# Mutations in a minibinder against a Bacteroidota family 2 glycosyltransferase

The binder covered a largely hydrophobic surface of helices and strands on its target, a glycosyltransferase family 2 protein from Bacteroidota. All structures were computed, and every effect on binding was inferred from those models rather than measured.

Target sequence: MATYTLSYILTTYNKLPYLKQVLERLIAARQEDEEIVVADGGSKDGTAEYLQSLYAAGQIQQFISERDKGEAHGFNKCMLMAQGEIIKLITDDDAFYYPAIREAANFMIKILRLML

Starting minibinder, 90 residues: EEDYILFPVDSAKVKDGDLTINYKLITNLNGKETTETYTTTVKDYEKQKGFFSLPPPVELEANGKKVKASFFLKYLGDNTFKVKLELISQ

Co-folded model of the target and the binder:
């Protein structure tokens, strides 16, 4: 059983350079109790090989590469795969400040009762 | 210790392939409790798989911090759900 409370989820398709930028920042910020889950929509630009190398190195915790029907499909796959109760979608078009995300996740865990 | 959020599901019924959920959002912040009651229908639930969202998003503010989240549920039968919360920025 995984012990993750917060899962970062990402979807990607044929955006390897942007994916590398986002994942390098996220991996550098990740704490041992946080999970990174990536759904690749069947990219043809080396994304699957990149994700496999990160997975083998323990830098991301789960990924899937398979043709899908767009970002909503990828989001749903990540939701099913993720082991954390708190989910944060990470996109390549926004900047993220991970200490604040972590603080918000911890706040929600403390005040959320009985839904699970 | 006094602050909490509860998301009780009062009932979940599948009829004609649709899932109708009656639920409440109960928040207690700084000793002030509020309760809101909702009904949501997920159309064609039996043909769908995975998580579905329950509107509305929850927005809370305590000591200058804003936290906004959406609830996502997967129905397991017998009024039982797997729940995830997606953190969303303001």
């Amino acid at each position: 059983m995984a012990t993750y409370t917060l899962s970062y989820i990402l979807t990607t398709y044929n955006k390897l350079p942007y994916l590398k930028q986002v994942l390098e920042r996220l991996i550098a910020a990740r704490q041992e109790d946080e999970e990174i889950v990536v759904a690749d929509g069947g990219s043809k630009d080396g994304t699957a090989e990149y994700l496999q190398s990160l997975y083998a190195a323990g830098q991301i915790q789960q990924f899937i590469s398979e043709r899908d029907k767009g970002e909503a499909h990828g989001f749903n796959k990540c939701m099913l795969m993720a082991q954390g109760e708190i989910i944060k979608l990470i996109t390549d078009d926004d900047a993220f400040y991970y200490p604040a995300i972590r603080e918000a996740a911890n706040f929600m865990i403390k005040i959320l009762r009985l839904m699970l | 210790e006094e602050d909490y959020i509860l998301f009780p599901v009062d009932s979940a019924k599948v009829k004609d392939g649709d899932l109708t959920i009656n639920y409440k959002l109960i928040t207690n912040l700084n000793g002030k409790e509020t309760t809101e009651t909702y009904t949501t229908t997920v159309k064609d639930y039996e043909k769908q798989k995975g998580f579905f969202s329950l509107p509305p998003p929850v927005e809370l503010e305590a000591n200058g911090k804003k936290v906004k989240a959406s609830f996502f549920l997967k129905y397991l039968g017998d009024n039982t759900f797997k729940v995830k919360l997606e953190l969303i920025s303001q």

In the starting model, L85 and L87 on the binder's sixth strand formed backbone hydrogen bonds with target E85 and I87, while I5 on its first strand paired with target I111 and R113. Binder F51 and F72 covered the target helix bearing F75, M79 and L80, and binder L60, A62 and V67 gathered around target F107. Each variant was built on and compared with the working design, the best design up to that point.

1. With D3Y and L85Y, the binder was predicted to hold the target about as tightly as the starting design, which was retained. Binder Y3, in a loop, rested against target I111, which the aspartate had only grazed. Y85 kept its backbone bonds but exchanged packing on target M108 for E85, and binder F71 lost target L112. Gains and losses may have cancelled.

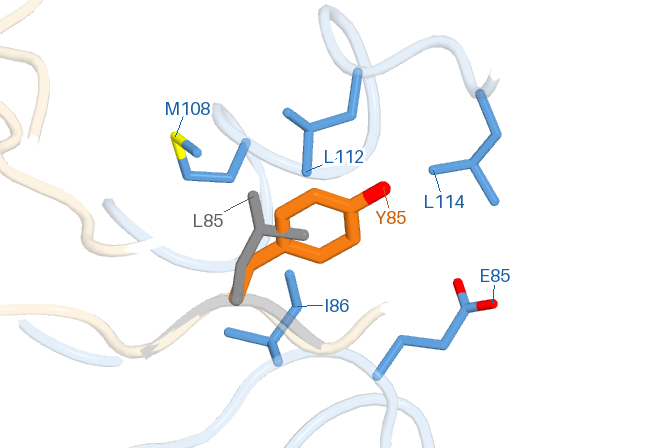
L85Y, with the old side chain gray, the new one orange, and target E85, I86, M108, L112 and L114 blue. Here and below, any dashes link polar atoms that lie close in one sampled model; the text follows the consensus of the predictions, so the two can differ.

2. The outcome of A69V and L85V was a predicted gain in binding, and both were carried forward. On strand 5, binder V69 packed against target M108, which alanine had scarcely reached. V85 preserved the leucine's contacts, although binder I5 lost its backbone bonds. Better coverage of M108 and valine's preference for strands were plausible causes, but neither mutation was tested alone.

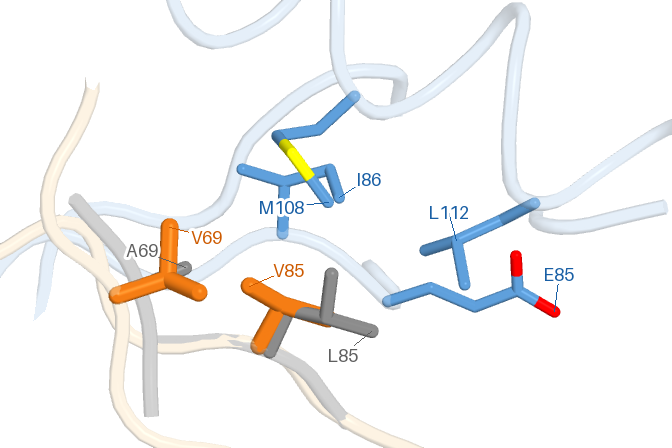
L85V and A69V beside target E85, I86, M108 and L112.

3. I5V and L60F left the modelled stability of the complex essentially unchanged and were not kept. Binder V5 regained the backbone bonds to target I111 and R113 and touched L112, while binder L6 lost target M115. On strand 4, F60 met target F107 and M108 just as leucine had, so the ring found no new partner.

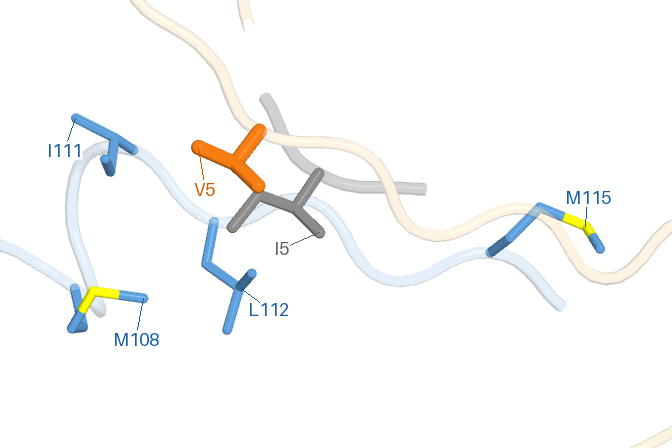
I5V with target M108, I111, L112 and M115.

4. E2K and A62L likely made no difference to binding, and the working design stood. In the binder's N-terminal loop, K2 gave up the glutamate's contact with target L114. On strand 4, L62 lay against target F107 as alanine had, suggesting that extra hydrophobic bulk there had little to offer.

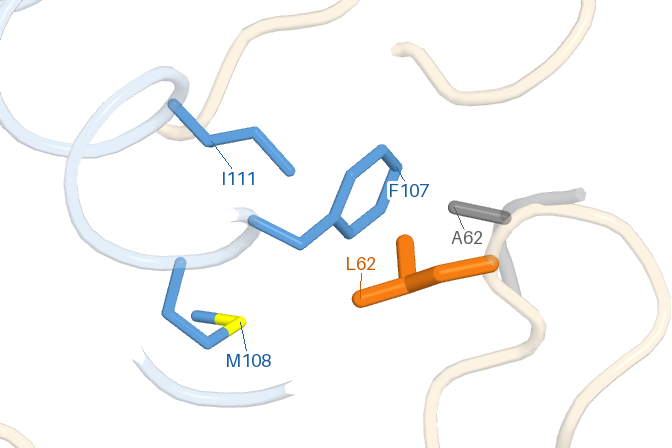
A62L near target F107, M108 and I111.

5. With K84I and V85W, the binder was predicted to bind far more loosely, and both were discarded. Binder K84 had hydrogen-bonded to the backbone of target M79 and A82, and V85 had fitted against target I86, M108 and L112. The variant could not be placed reliably, so its contacts were unknown. Isoleucine cannot supply those side-chain bonds, and tryptophan may have crowded the paired strands.

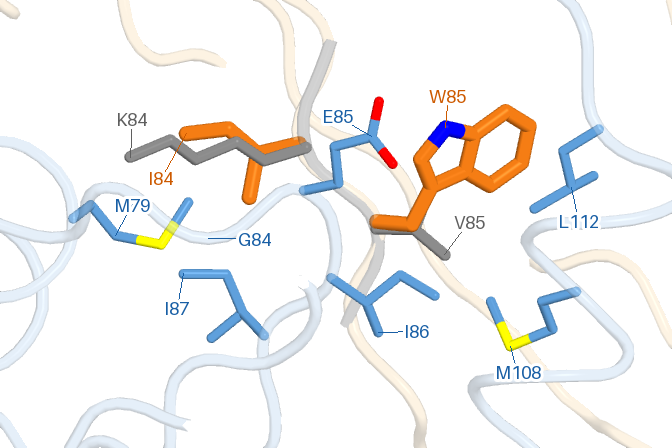
V85W and K84I with target M79, E85, I86, I87, M108 and L112.

6. The outcome of A62Y and V85F was a computed loss of binding, and neither was kept. Binder Y62 added target E103 to its contact with F107. F85 retained its backbone bonds and target L112 but no longer packed on I86 or M108, and neighboring binder K84 lost its bond to target M79. The ring at position 85 may have fitted less well than valine, though its effect was not isolated.

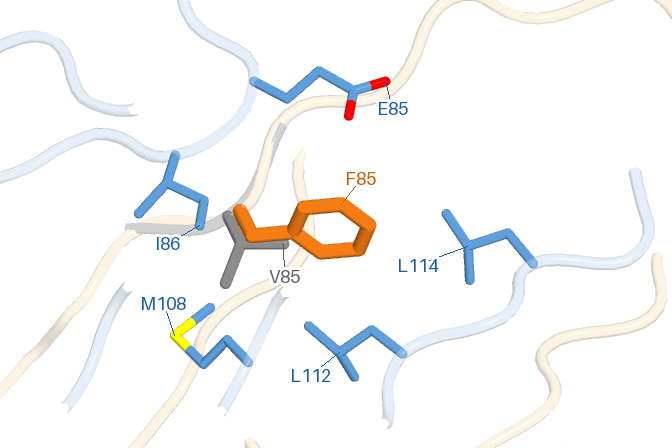
V85F among target E85, I86, M108, L112 and L114.

7. F51L and F72K destabilized the modelled complex and were dropped. Binder L51, in a loop, still reached target M79 and L80, whereas K72 on strand 5 kept M79 but lost F75. Replacing an aromatic contact with a charged side chain probably suited this nonpolar helix face poorly, although the smaller residue at position 51 could also have contributed.

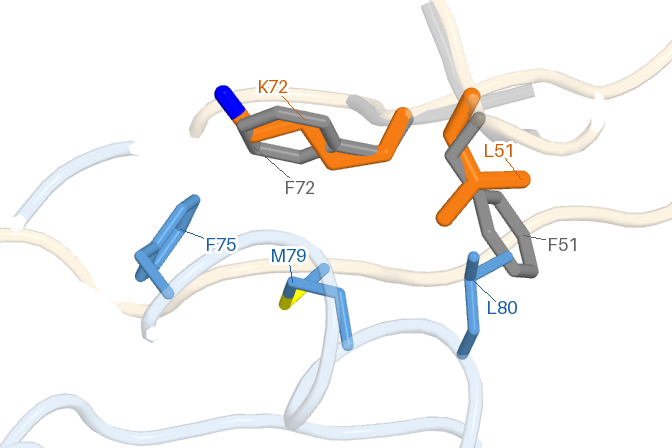
F51L and F72K with target F75, M79 and L80.

8. A62V and L87K likely meant much worse binding and were rejected. Binder L87 had nestled against target I86, A104 and A105, and A62 against F107, but the variant yielded no dependable binding arrangement. Because position 62 had tolerated leucine, the likelier cause was a charge introduced into the nonpolar site of L87.

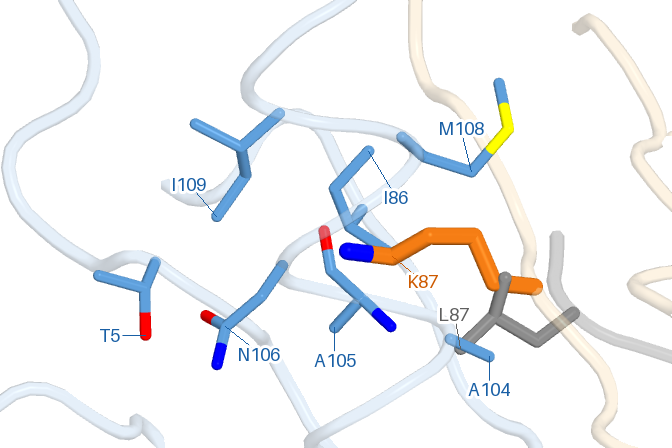
L87K laid onto the working design's pose, near target I86, A104, A105 and M108.

9. With F7I and S89N, the binder was predicted to bind more tightly, and both entered the working design. The mutated residues' contacts did not explain this: I7 on strand 1 only brushed target M115, where phenylalanine had packed, and loop residue 89 stayed marginal to target K88. Elsewhere, binder E2 gained a salt bridge to target R113 and I5 recovered its backbone bonds, so the benefit may have been indirect.

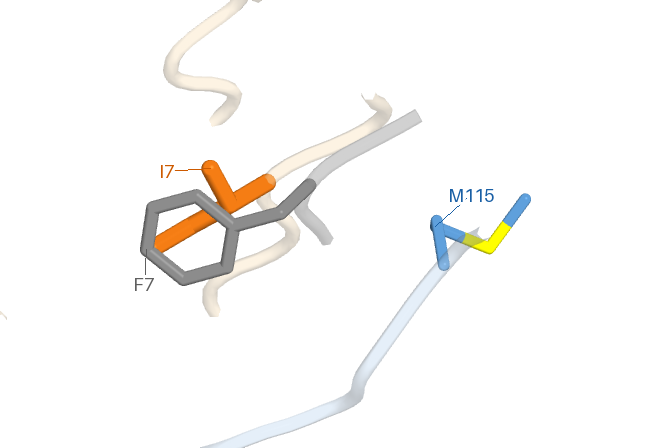
F7I beside target M115.

10. The outcome of A62S and L87E was a large predicted loss of binding, and neither was retained. The binder's position on the target became uncertain. Serine added polarity beside target F107, and glutamate replaced the leucine that had covered target I86, A104 and A105. Together with variant 8, this suggested that position 87 accepted neither sign of charge.

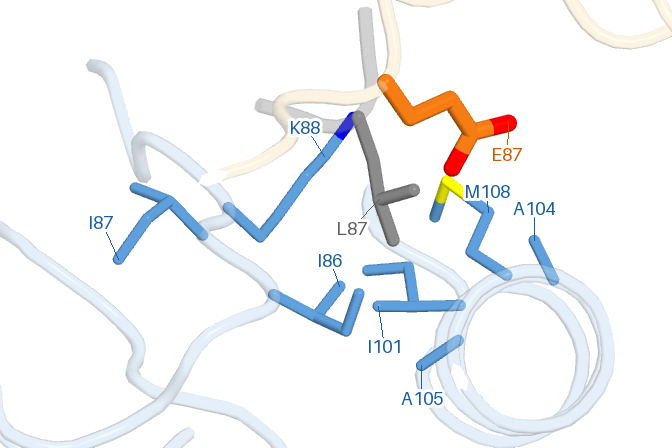
L87E with target I86, K88, I101, A104 and A105.

11. V9E and K84L made the computed complex less stable and were set aside. Binder L84 still lay against target M79, E85 and I87 but could not reproduce the lysine's hydrogen bonds to the M79 and A82 backbone. Position 9 on strand 1 only skimmed the target with either residue. The missing bonds were a plausible cause, though a charge near target L116 may also have mattered.

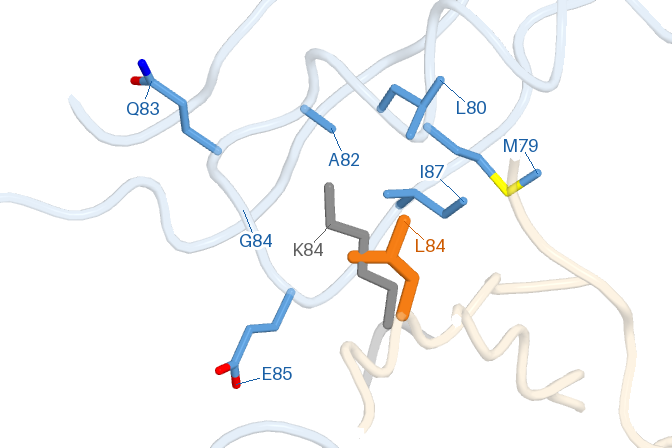
K84L with target M79, A82, G84, E85 and I87.

12. V85T and L87R were expected to give much worse binding and were not adopted. No trustworthy model of the bound state emerged. Threonine resembles valine in shape but would bring a hydroxyl toward target I86. Arginine again put a charge where leucine had met target A104 and A105, consistent with a need for a hydrophobic residue at binder position 87.

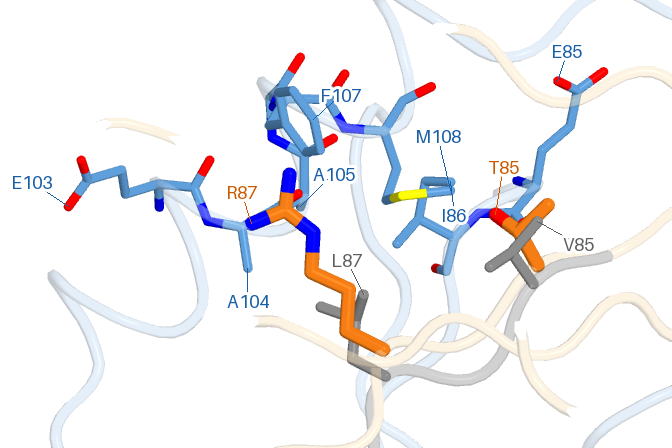
L87R and V85T superimposed on the working design's pose, with target E85, I86, A104, A105 and M108.

13. With I7L and P8Q, predicted binding tightened, and both were carried forward. Previously peripheral, binder position 7 now formed backbone bonds with target R113 and M115 and packed against L114 and L116. Binder Q8 lay on target M115, and V9 gained a backbone bond to it. Proline lacks an amide hydrogen and disrupts strands, so its removal may have let the pairing extend, although leucine's share could not be separated.

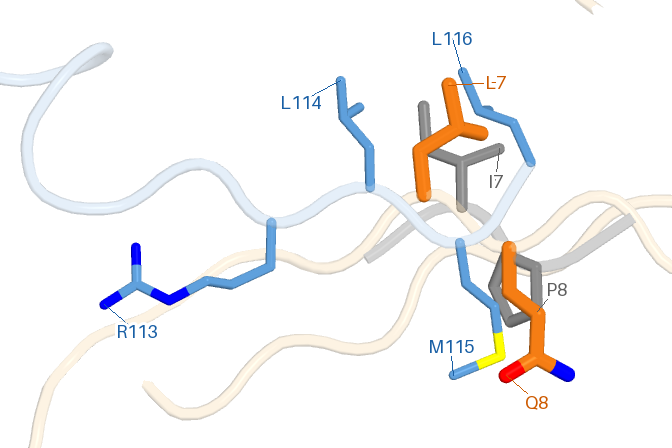
I7L and P8Q along target R113, L114, M115 and L116.

14. The outcome of F51R and E86R was a large loss of computed binding, and both were discarded. Binder R51 made no lasting contact where phenylalanine had covered target M79 and L80. On strand 6, R86 kept target F75 and added L89, while binder L7 lost target L116. Uncovering the hydrophobic helix face probably contributed, but a penalty from R86 could not be excluded.

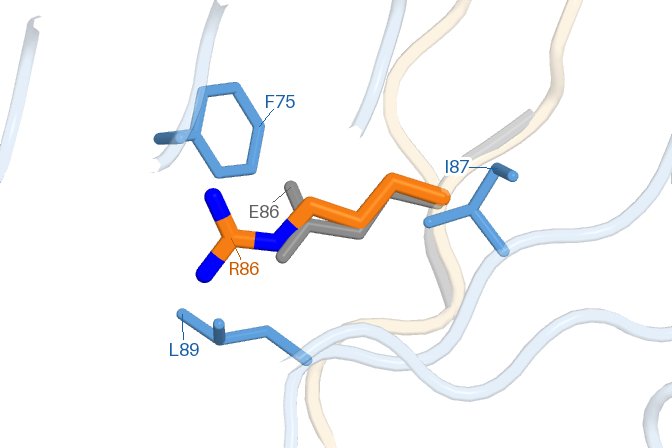
E86R beside target F75, I87 and L89.

15. I5L and F72H left the modelled complex about as stable as before and were not kept. Binder L5 held the backbone bonds but lost packing on target I111 and L112, while L60 regained target F107. Unlike the earlier lysine, H72 maintained contact with both target F75 and M79, suggesting that a flat ring sufficed there.

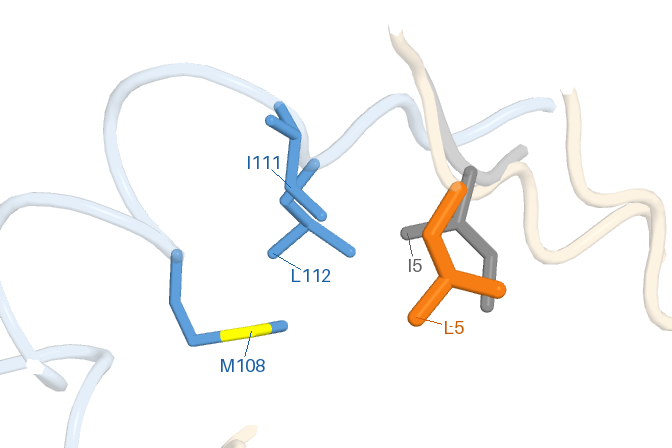
I5L with target M108, I111 and L112.

16. V67I and K84N likely worsened binding and were dropped. On strand 5, binder I67 touched target A104, F107 and M108, as valine had. N84 bonded to the backbone of target M79 instead of A82 and G84, and binder V85 lost its backbone bond to target E85. Asparagine may have been too short to take over the lysine's role.

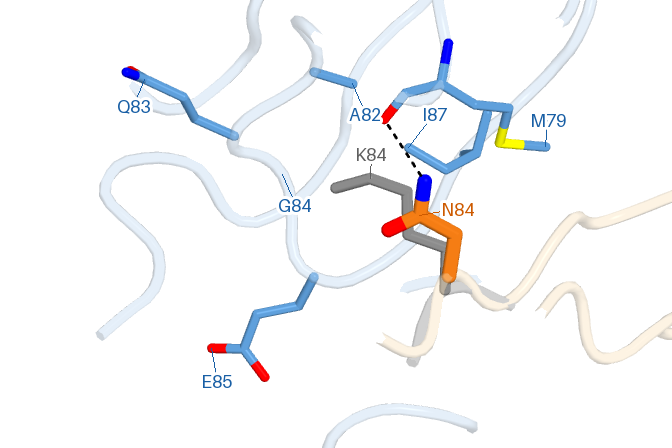
K84N near target M79, A82, G84, E85 and I87.

17. With I5L and N63D, the binder was predicted to bind much like the working design, which was retained. Binder L5 again preserved strand pairing while shedding its packing on target I111 and L112. Loop position 63 had no persistent target contact before or after. The backbone at position 5 thus appeared to matter more than the choice of aliphatic side chain.

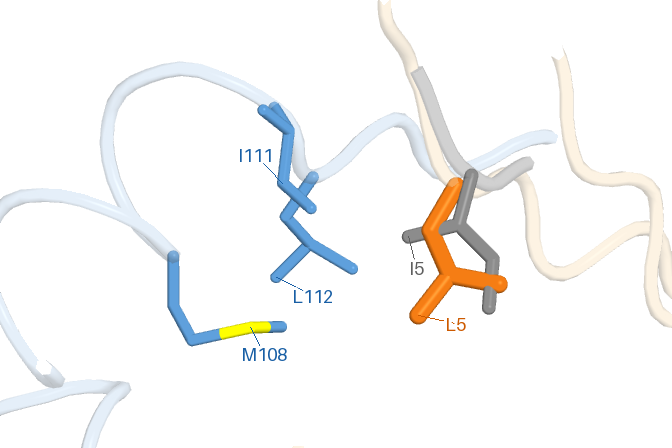
I5L beside target M108, I111 and L112.

The best design overall was variant 13, which differed from the start by F7L, P8Q, A69V, L85V and S89N. It was predicted to bind far better than the starting design, and its interface was modelled with confidence.

Final sequence: EEDYILLQVDSAKVKDGDLTINYKLITNLNGKETTETYTTTVKDYEKQKGFFSLPPPVELEANGKKVKVSFFLKYLGDNTFKVKVELINQ

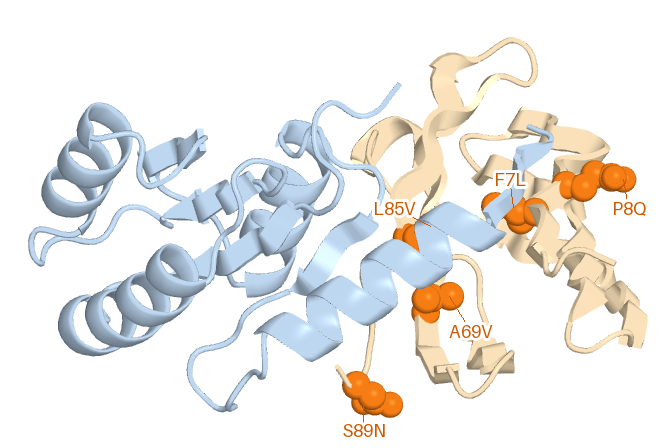
The whole final complex, with the target pale blue, the binder pale orange and side chains that differ from the start as orange spheres.

The predictions favored a binder that paired backbone to backbone with two target segments, E85 to I87 and I111 to M115, and covered the adjacent hydrophobic helices. On binder strand 6, they favored lysine at 84 to reach the target backbone, compact valine at 85 and nonpolar leucine at 87. On strand 1, they favored an aliphatic residue at 5 and leucine at 7, followed by glutamine in place of proline. Phenylalanine at 51 and a ring at 72 suited the helix bearing target F75, M79 and L80, while valines at 67 and 69 covered target M108.

Because mutations came in pairs, the changes to avoid remained inferences: a charge at binder position 87, 51 or 72, replacement of K84, and an aromatic ring in place of V85. Larger side chains at 60 and 62 brought no predicted gain in the combinations tried.